# A nanobody against a Copia-like N-terminal domain

The starting design is a 122-residue nanobody set against a largely helical face of its target, a retrotransposon Copia-like N-terminal domain-containing protein from Phaseoleae. All structures and outcomes here are computed, and none has been tested in the laboratory.

Target sequence: MNEITPNMESYLYLHPSESSIVALVSPALDSNNYHSWSRSMITVLSAKNKVEFVNGNAPEPLKTDRMYGAWCRCNNMVVSWIVHSVSISIRQSILWMDKVEEIWSDLKSRYS

Starting nanobody: QVQLQESGGGLVQAGGSLRLSCAVSGSTFGIILYDWYRQAPGKQRELVASLLSDGRTDYADSVKGRFTITRDNAKNTVYLQMNSLKPEDTAVYYCHALYLSSDPYGRLYHYWGQGTQVTVSS

Structure prediction before any mutation:
């Protein structure tokens, strides 16, 4: 099974210079700032061509899909960005979630 | 593959101090954060301190100002300095790391140590 590299315009393209250890939004999400945090987060994700992961337009492909690896790397990069952009109490609550869609839906449900 | 081993727990009187160590072995380049958790009998595991790979730290309100998480890169060891200990701090303390792998799928892995007991007497 051969993986295909997405073209640079695809939301599955992950620029080699992207860092997994950065916060996208400051201050971090807490119980009081969801609306400003989420607007800022969406803005940055859109600029990084990753907003599809939070708006339902990046569904997980089948594991046999040639884009499955690219999807996983992008999903997990966005998870890392969210983990770096939330407070410690919120990080604990999302620790066991693997998918951006699940994490985003949970945060929206609890803090919006 | 990452392995974590805690040490430094024990019995201490209230108001005392204790330093926990978490020895980290294996490849550490994929680790995006380290945490300390604790679990008291009959309670859920609680995240008390985080050290993100960019150097930022964060603490649960219950330990803020008393606990400090640090890392010694030369020793591959993460520390939890616990000062002004209270009986409520009695728990098993666990080291945790979140790892973003370099495999083709970029998987996220959770690594846990075995835990070290801290008992704070009044």
């Amino acid at each position: 099974m051969n993986e295909i590299t997405p073209n640079m315009e695809s939301y599955l393209y992950l620029h080699p210079s992207e860092s997994s250890i950065v916060a996208l939004v400051s201050p971090a999400l807490d119980s009081n700032n969801y609306h400003s945090w989420s607007r800022s987060m969406i803005t940055v994700l859109s600029a990084k061509n990753k907003v599809e992961f939070v708006n339902g337009n990046a569904p997980e492909p089948l594991k046999t899909d040639r884009m499955y690896g690219a999807w996983c790397r992008c999903n997990n990069m966005v998870v890392s960005w969210i983990v770096h952009s939330v407070s410690i109490s919120i990080r604990q609550s999302i620790l066991w979630m693997d998918k951006v869609e699940e994490i985003w839906s949970d945060l929206k449900s609890r803090y919006s | 593959q990452v392995q974590l081993q805690e040490s430094g727990g024990g019995l201490v009187q209230a108001g005392g101090s204790l330093r926990l160590s978490c020895a980290v072995s294996g490849s550490t380049f994929g680790i995006i954060l380290y945490d300390w958790y604790r679990q008291a009998p009959g309670k859920q595991r609680e995240l008390v301190a985080s050290l993100l790979s960019d150097g930022r730290t964060d603490y649960a309100d219950s330990v803020k100002g008393r606990f400090t998480i640090t890392r010694d890169n030369a020793k591959n060891t993460v520390y939890l300095q616990m000062n002004s200990l209270k009986p409520e701090d009695t728990a098993v303390y666990y080291c945790h790391a979140l790892y973003l792998s370099s495999d083709p799928y970029g998987r996220l892995y959770h690594y846990w140590g075995q835990g070290t007991q801290v008992t704070v007497s009044s």

Numbering runs sequentially along each chain and follows no antibody scheme. CDR1 lies by the target's I21, S80 and H84, while CDR2 and the nearby framework cover its H84, I88, R91 and Q92. CDR3 stretches from the target's Y68 to its W96. Each design is made from the running best and compared with it.

## Around the target's H84 and L95

What happens with I32M+D58Y? In CDR1, I32 rests against the target's I21, S80 and H84, with a backbone hydrogen bond to H84. In CDR2, D58 touches the target's I88 and hydrogen-bonds to its backbone. The design scores far below the running best, which is still the starting nanobody. No reliable binding arrangement emerges, and the loss cannot be assigned to either replacement.

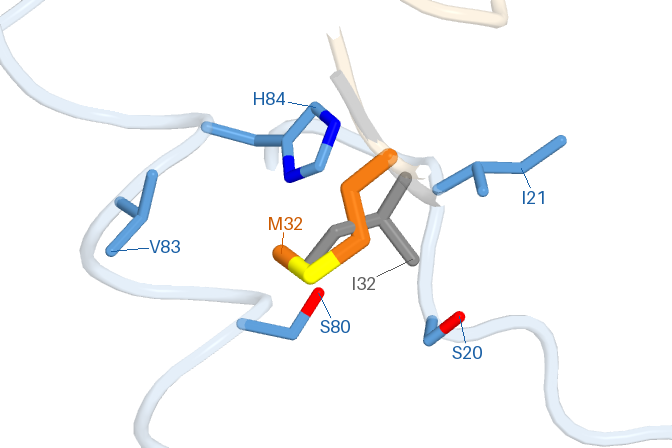
The I32M replacement near the target's I21, S80 and H84, with the old side chain gray, the new one orange and target residues blue. The close-ups each come from a single predicted structure, whose polar contacts are dashed; a bond that most other predictions lack is treated as absent in the text.

How does S53R fare, given that this CDR2 serine lies against the target's I21? It scores far below the running best. The nanobody has no dependable placement, so contacts cannot explain the result, but a long, charged arginine may be hard to fit beside a hydrocarbon side chain.

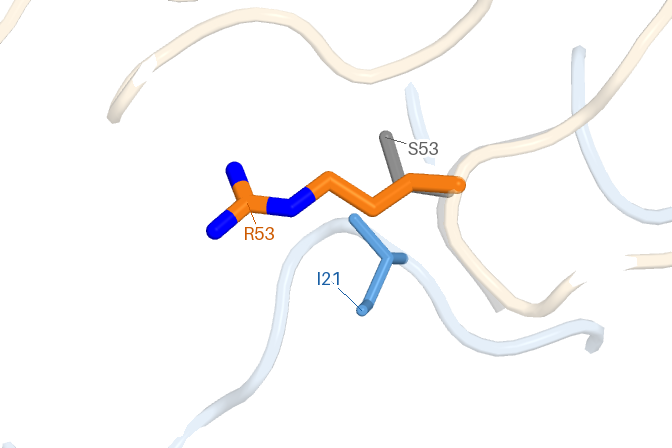
S53R beside the target's I21.

What about H110M? This CDR3 histidine leans on the target's L95 and W96 and hydrogen-bonds to the backbone of L95. Here the design falls far below the running best, and its position on the target is uncertain. Methionine is a plausible neighbor for leucine and tryptophan, but it probably cannot replace the histidine ring's hydrogen bond.

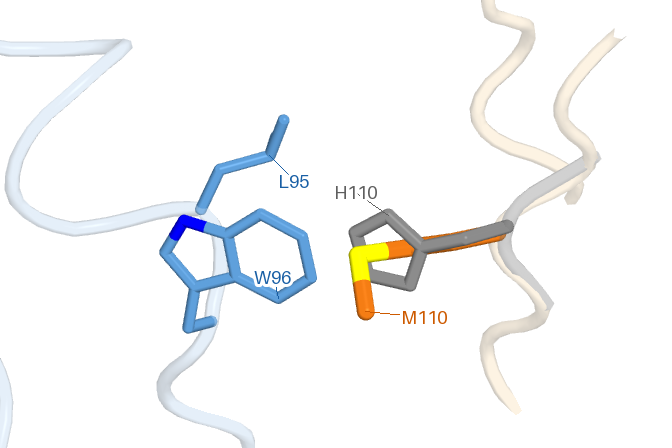
H110M with the target's L95 and W96.

What does S50N+L52K do in CDR2? S50 touches the target's I88 and hydrogen-bonds to its R91, while L52 sits against its H84. The pair scores about level with the running best and is not kept. Both new side chains retain the contacts with I88 and H84. The bond from position 50 disappears, but the nanobody's D35 forms a salt bridge with R91, which may compensate.

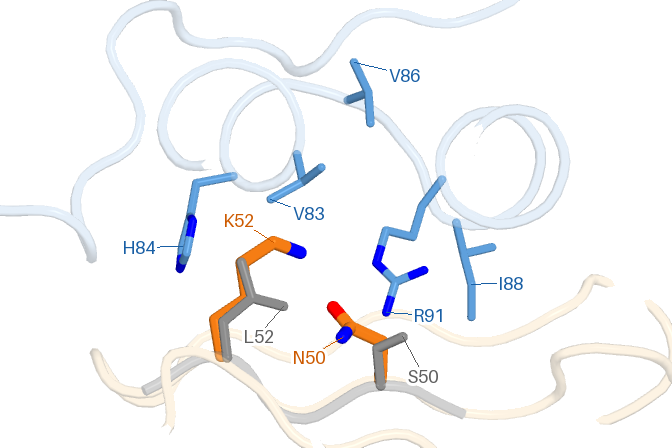
S50N+L52K near the target's H84, I88 and R91.

And L98F, at a CDR3 leucine that has no consistent contact with the target? This design scores above the running best and takes its place. F98 reaches the target's V83 and L95, although the nanobody's S50 loses touch with I88. The larger ring appears to fill a hydrophobic space that leucine left open.

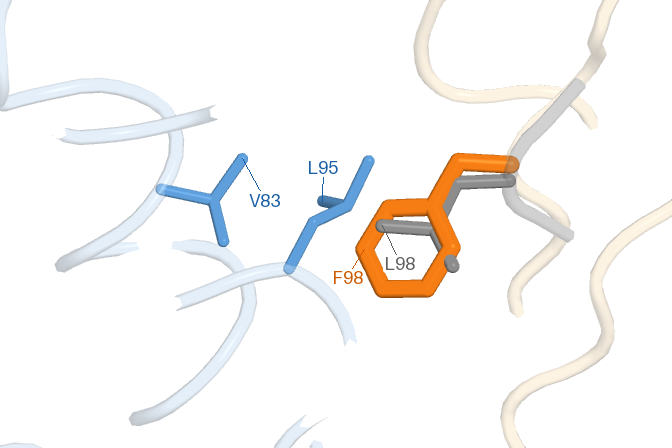
L98F with the target's V83 and L95.

## CDR2 at the target's I88

With F98 in place, what comes of D58L, at the aspartate that touches the target's I88 and bonds to its backbone? The result is far below the running best. Leucine still touches I88 but cannot make the hydrogen bond. The nanobody's L33 and D35 gain contacts with the target's R91, and its Y37 with L95, while F98 loses the target's L95 and H110 loses W96. The lost bond may have helped position the whole interface.

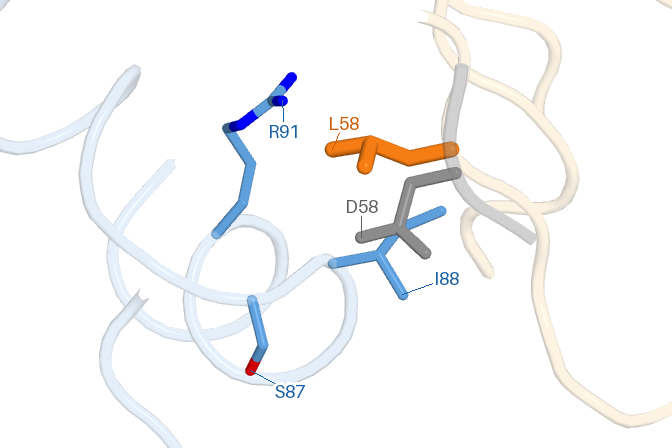
D58L beside the target's S87, I88 and R91.

How does D58Y do on its own, replacing that same aspartate against the target's I88? It scores below the running best, by less than leucine did. Tyrosine also keeps the contact and loses the backbone bond. The nanobody's L33 and D35 again engage R91, and Y37 bonds to the target's Q92, but I32, L47 and F98 each give up an interaction. Both results suggest that covering I88 is no substitute for bonding to its backbone.

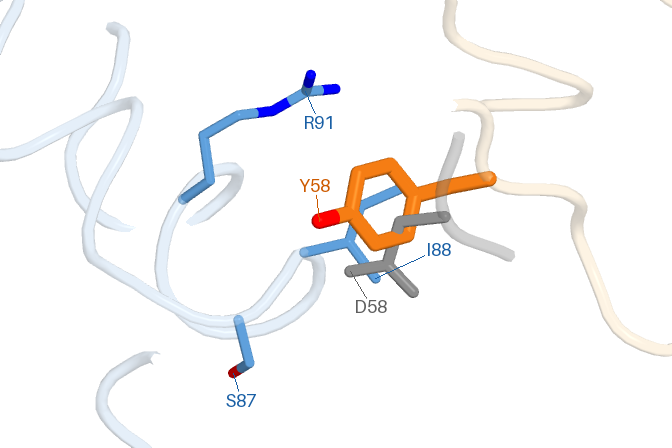
D58Y beside the target's S87, I88 and R91.

## The patches at the target's N76 and R91

What follows from L100N, where the CDR3 leucine only grazes the target's S20 and N76? The design comes out about even with the running best, so leucine stays. Asparagine lies against N76 and hydrogen-bonds to it, and the nanobody's L33 and L52 gain contacts. However, I32 loses its packing against the target's I21 and H84, and L47 its bond to Q92. The gains and losses seem to cancel.

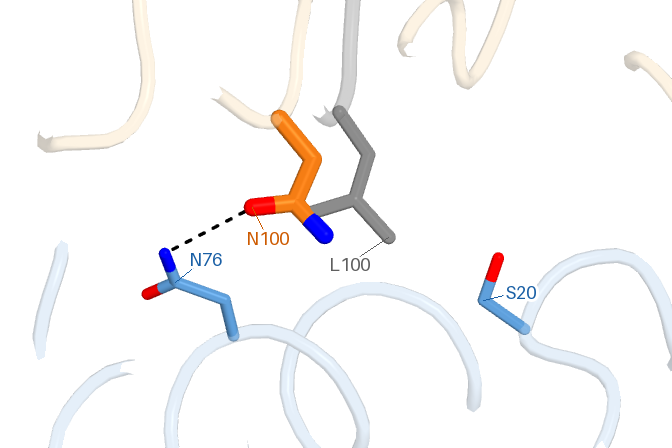
L100N with the target's S20 and N76.

What about the longer amide, L100Q, at the same light contact with the target's S20 and N76? Again the design scores about the same and is not kept. Glutamine hydrogen-bonds to S20. Nearby, the backbone of the nanobody's Y105 gains a bond to N76, while that of P104 loses one to the target's R73. An extra hydrogen bond at this position may do little more than repay the cost of leaving water.

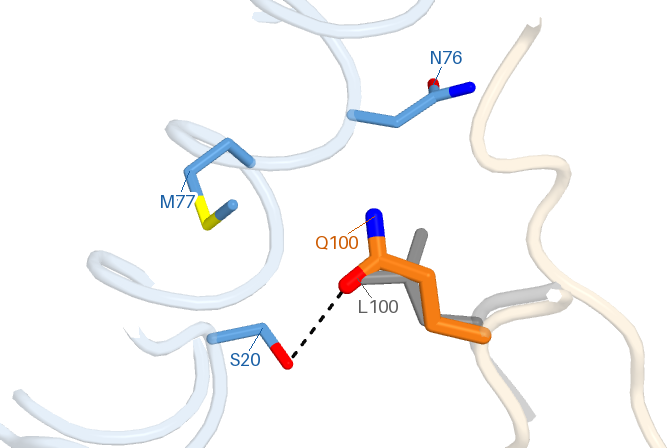
L100Q near the target's S20, N76 and M77.

Where does L100H land, putting a ring in place of the leucine that brushes the target's S20 and N76? It scores below the running best. Histidine settles against both residues, the nanobody's L52 reaches R91 and Y105 bonds to N76, while I32 loses the target's I21. These contacts do not clearly explain the drop, though a rigid, polar ring may suit the site poorly.

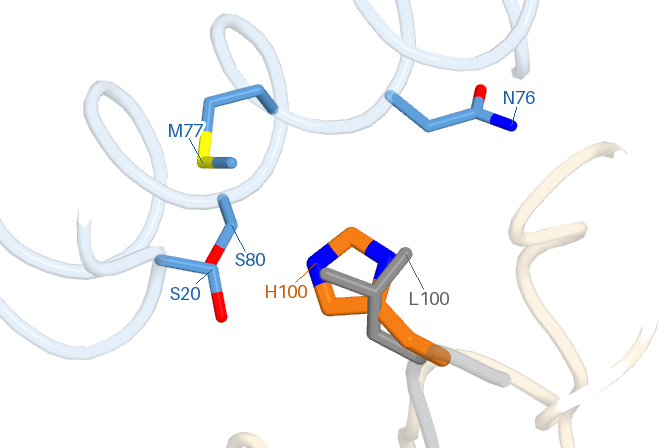
L100H among the target's S20, N76, M77 and S80.

Back in CDR2, what does D58E+Y59H bring? D58 touches the target's I88 and bonds to its backbone, while Y59 only skims that residue. The pair scores above the running best, and both replacements are carried forward. E58 keeps the contact and the bond, touches the target's S87 and forms a salt bridge with its R91. H59 remains marginal, while the nanobody's L52 gains R91 and Y105 bonds to N76. The longer reach of the acid is a likely explanation, but neither replacement is tested alone.

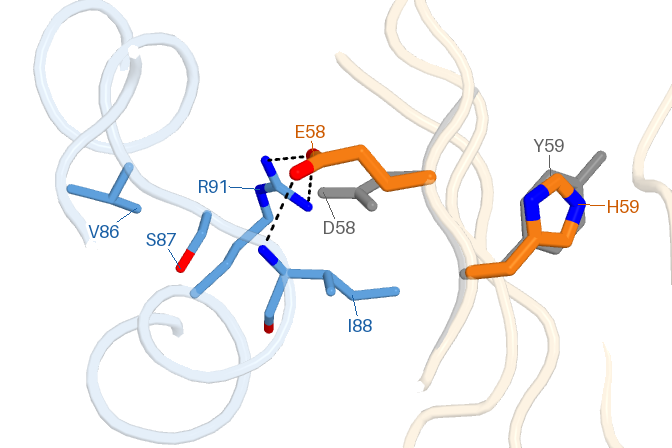
D58E+Y59H near the target's S87, I88 and R91.

On this new background, how does L100M fare at the leucine that scarcely reaches the target's S20 and N76? It rises above the running best and replaces it. Methionine lies against S20, N76 and the target's M77, although the nanobody's I32 loses its backbone bond to H84 and E58 leaves S87. Histidine also touched S20 and N76, so contact alone seems insufficient. A flexible, nonpolar chain may fit this surface better than branched leucine, the amides or the ring.

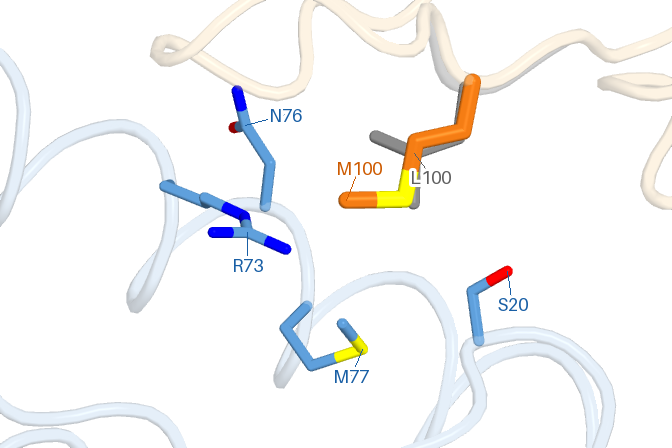
M100, from the L100M replacement, among the target's S20, R73, N76 and M77.

## CDR1 and the CDR3 loop

What does I32L do, now that this CDR1 isoleucine rests only against the target's H84? The design scores above the running best and is kept. Leucine touches the target's S20 instead, and the backbone hydrogen bond to H84 returns. Moving the branch point away from the main chain may let the loop settle into that bond.

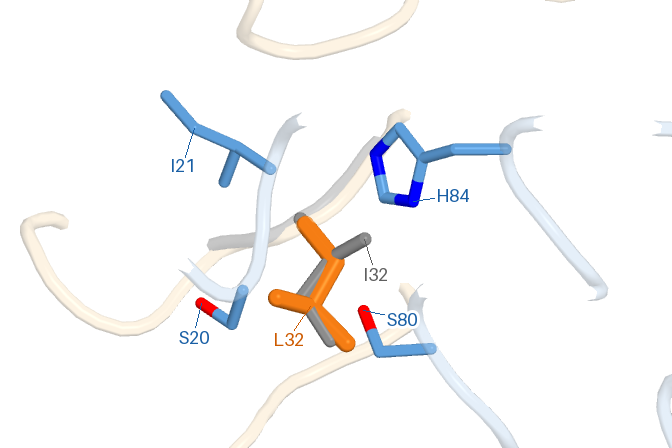
I32L near the target's S20, I21, S80 and H84.

What happens with G106T, at a CDR3 glycine whose backbone hydrogen-bonds to the target's N76? This one scores far below the running best. Threonine hardly meets N76 and the bond is gone, as are the backbone bonds from the neighboring Y105 to the target's R73 and N76. Glycine probably allows a loop shape or a close approach that a branched residue cannot.

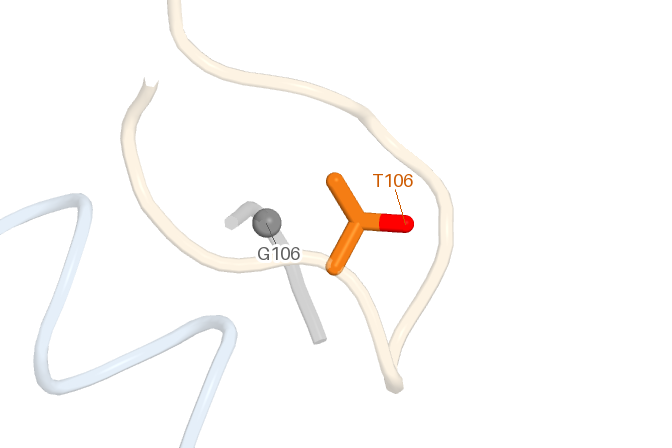
G106T, with the old nanobody laid onto the new pose and no target residue close enough to be drawn.

And L108H, where the CDR3 leucine lies against the target's N76 and V79? The design ends far below the running best. Histidine touches the same residues, but the nanobody's P104 loses its backbone bond to R73, and L32 trades S20 and its bond to H84 for a contact with the target's S80. A polar ring against valine may be a poor match whose effects spread to CDR1.

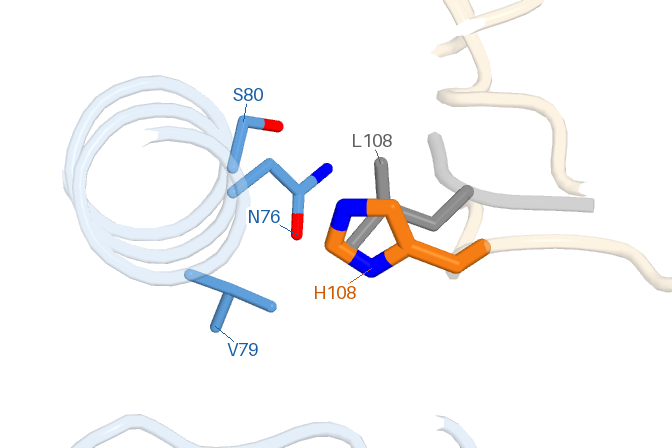
L108H with the target's N76, V79 and S80.

How does L52M+Y105N turn out? In CDR2, L52 touches the target's H84 and R91. In CDR3, Y105 covers the target's Y68, G69 and C72, and its backbone bonds to R73 and N76. Together the replacements score far below the running best. Methionine keeps both of leucine's contacts, whereas asparagine retains only the bond to N76. Losing the aromatic surface is the likelier cause, although the pair does not isolate it.

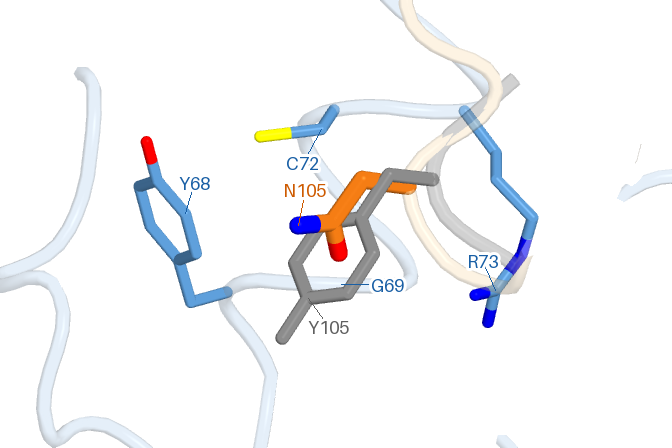
Y105N near the target's Y68, G69, C72 and R73.

## What this target wants

The best design overall carries I32L+D58E+Y59H+L98F+L100M. It scores far above the starting nanobody, and its interface is predicted with confidence.

Final nanobody: QVQLQESGGGLVQAGGSLRLSCAVSGSTFGILLYDWYRQAPGKQRELVASLLSDGRTEHADSVKGRFTITRDNAKNTVYLQMNSLKPEDTAVYYCHAFYMSSDPYGRLYHYWGQGTQVTVSS

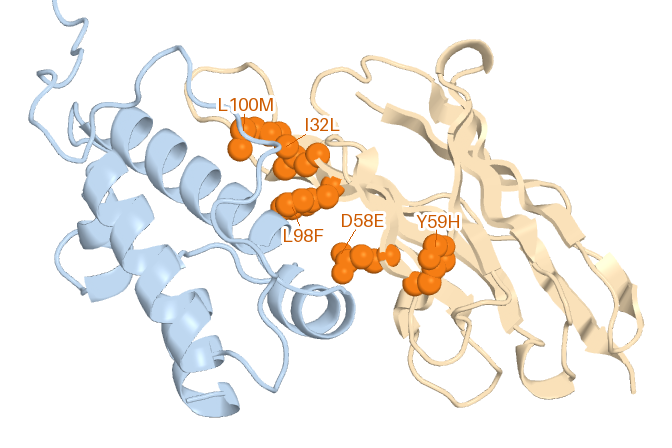
The whole final complex, with the target pale blue, the nanobody pale orange and the side chains that differ from the start as orange spheres.

The predictions favor nonpolar side chains of the right shape along CDR3: phenylalanine at 98 for the target's V83 and L95, methionine at 100 by its S20 and N76, and leucine at 108 against its V79. In CDR1, they prefer leucine to isoleucine at 32, with the backbone bonded to the target's H84.

They also favor specific polar anchors. Position 58 does best with an acid that bonds to the backbone of the target's I88, and glutamate, tested only alongside H59, also reaches R91. Histidine at 110 bonds to the backbone of the target's L95. Glycine at 106, and probably tyrosine at 105, hold the CDR3 loop against the helix bearing the target's C72 to N76.

The replacements to avoid, by these predictions, are leucine or tyrosine at 58, arginine at 53, histidine at 100 or 108, threonine at 106 and methionine at 110. An amide at 100 offers no computed advantage, even with its new hydrogen bond.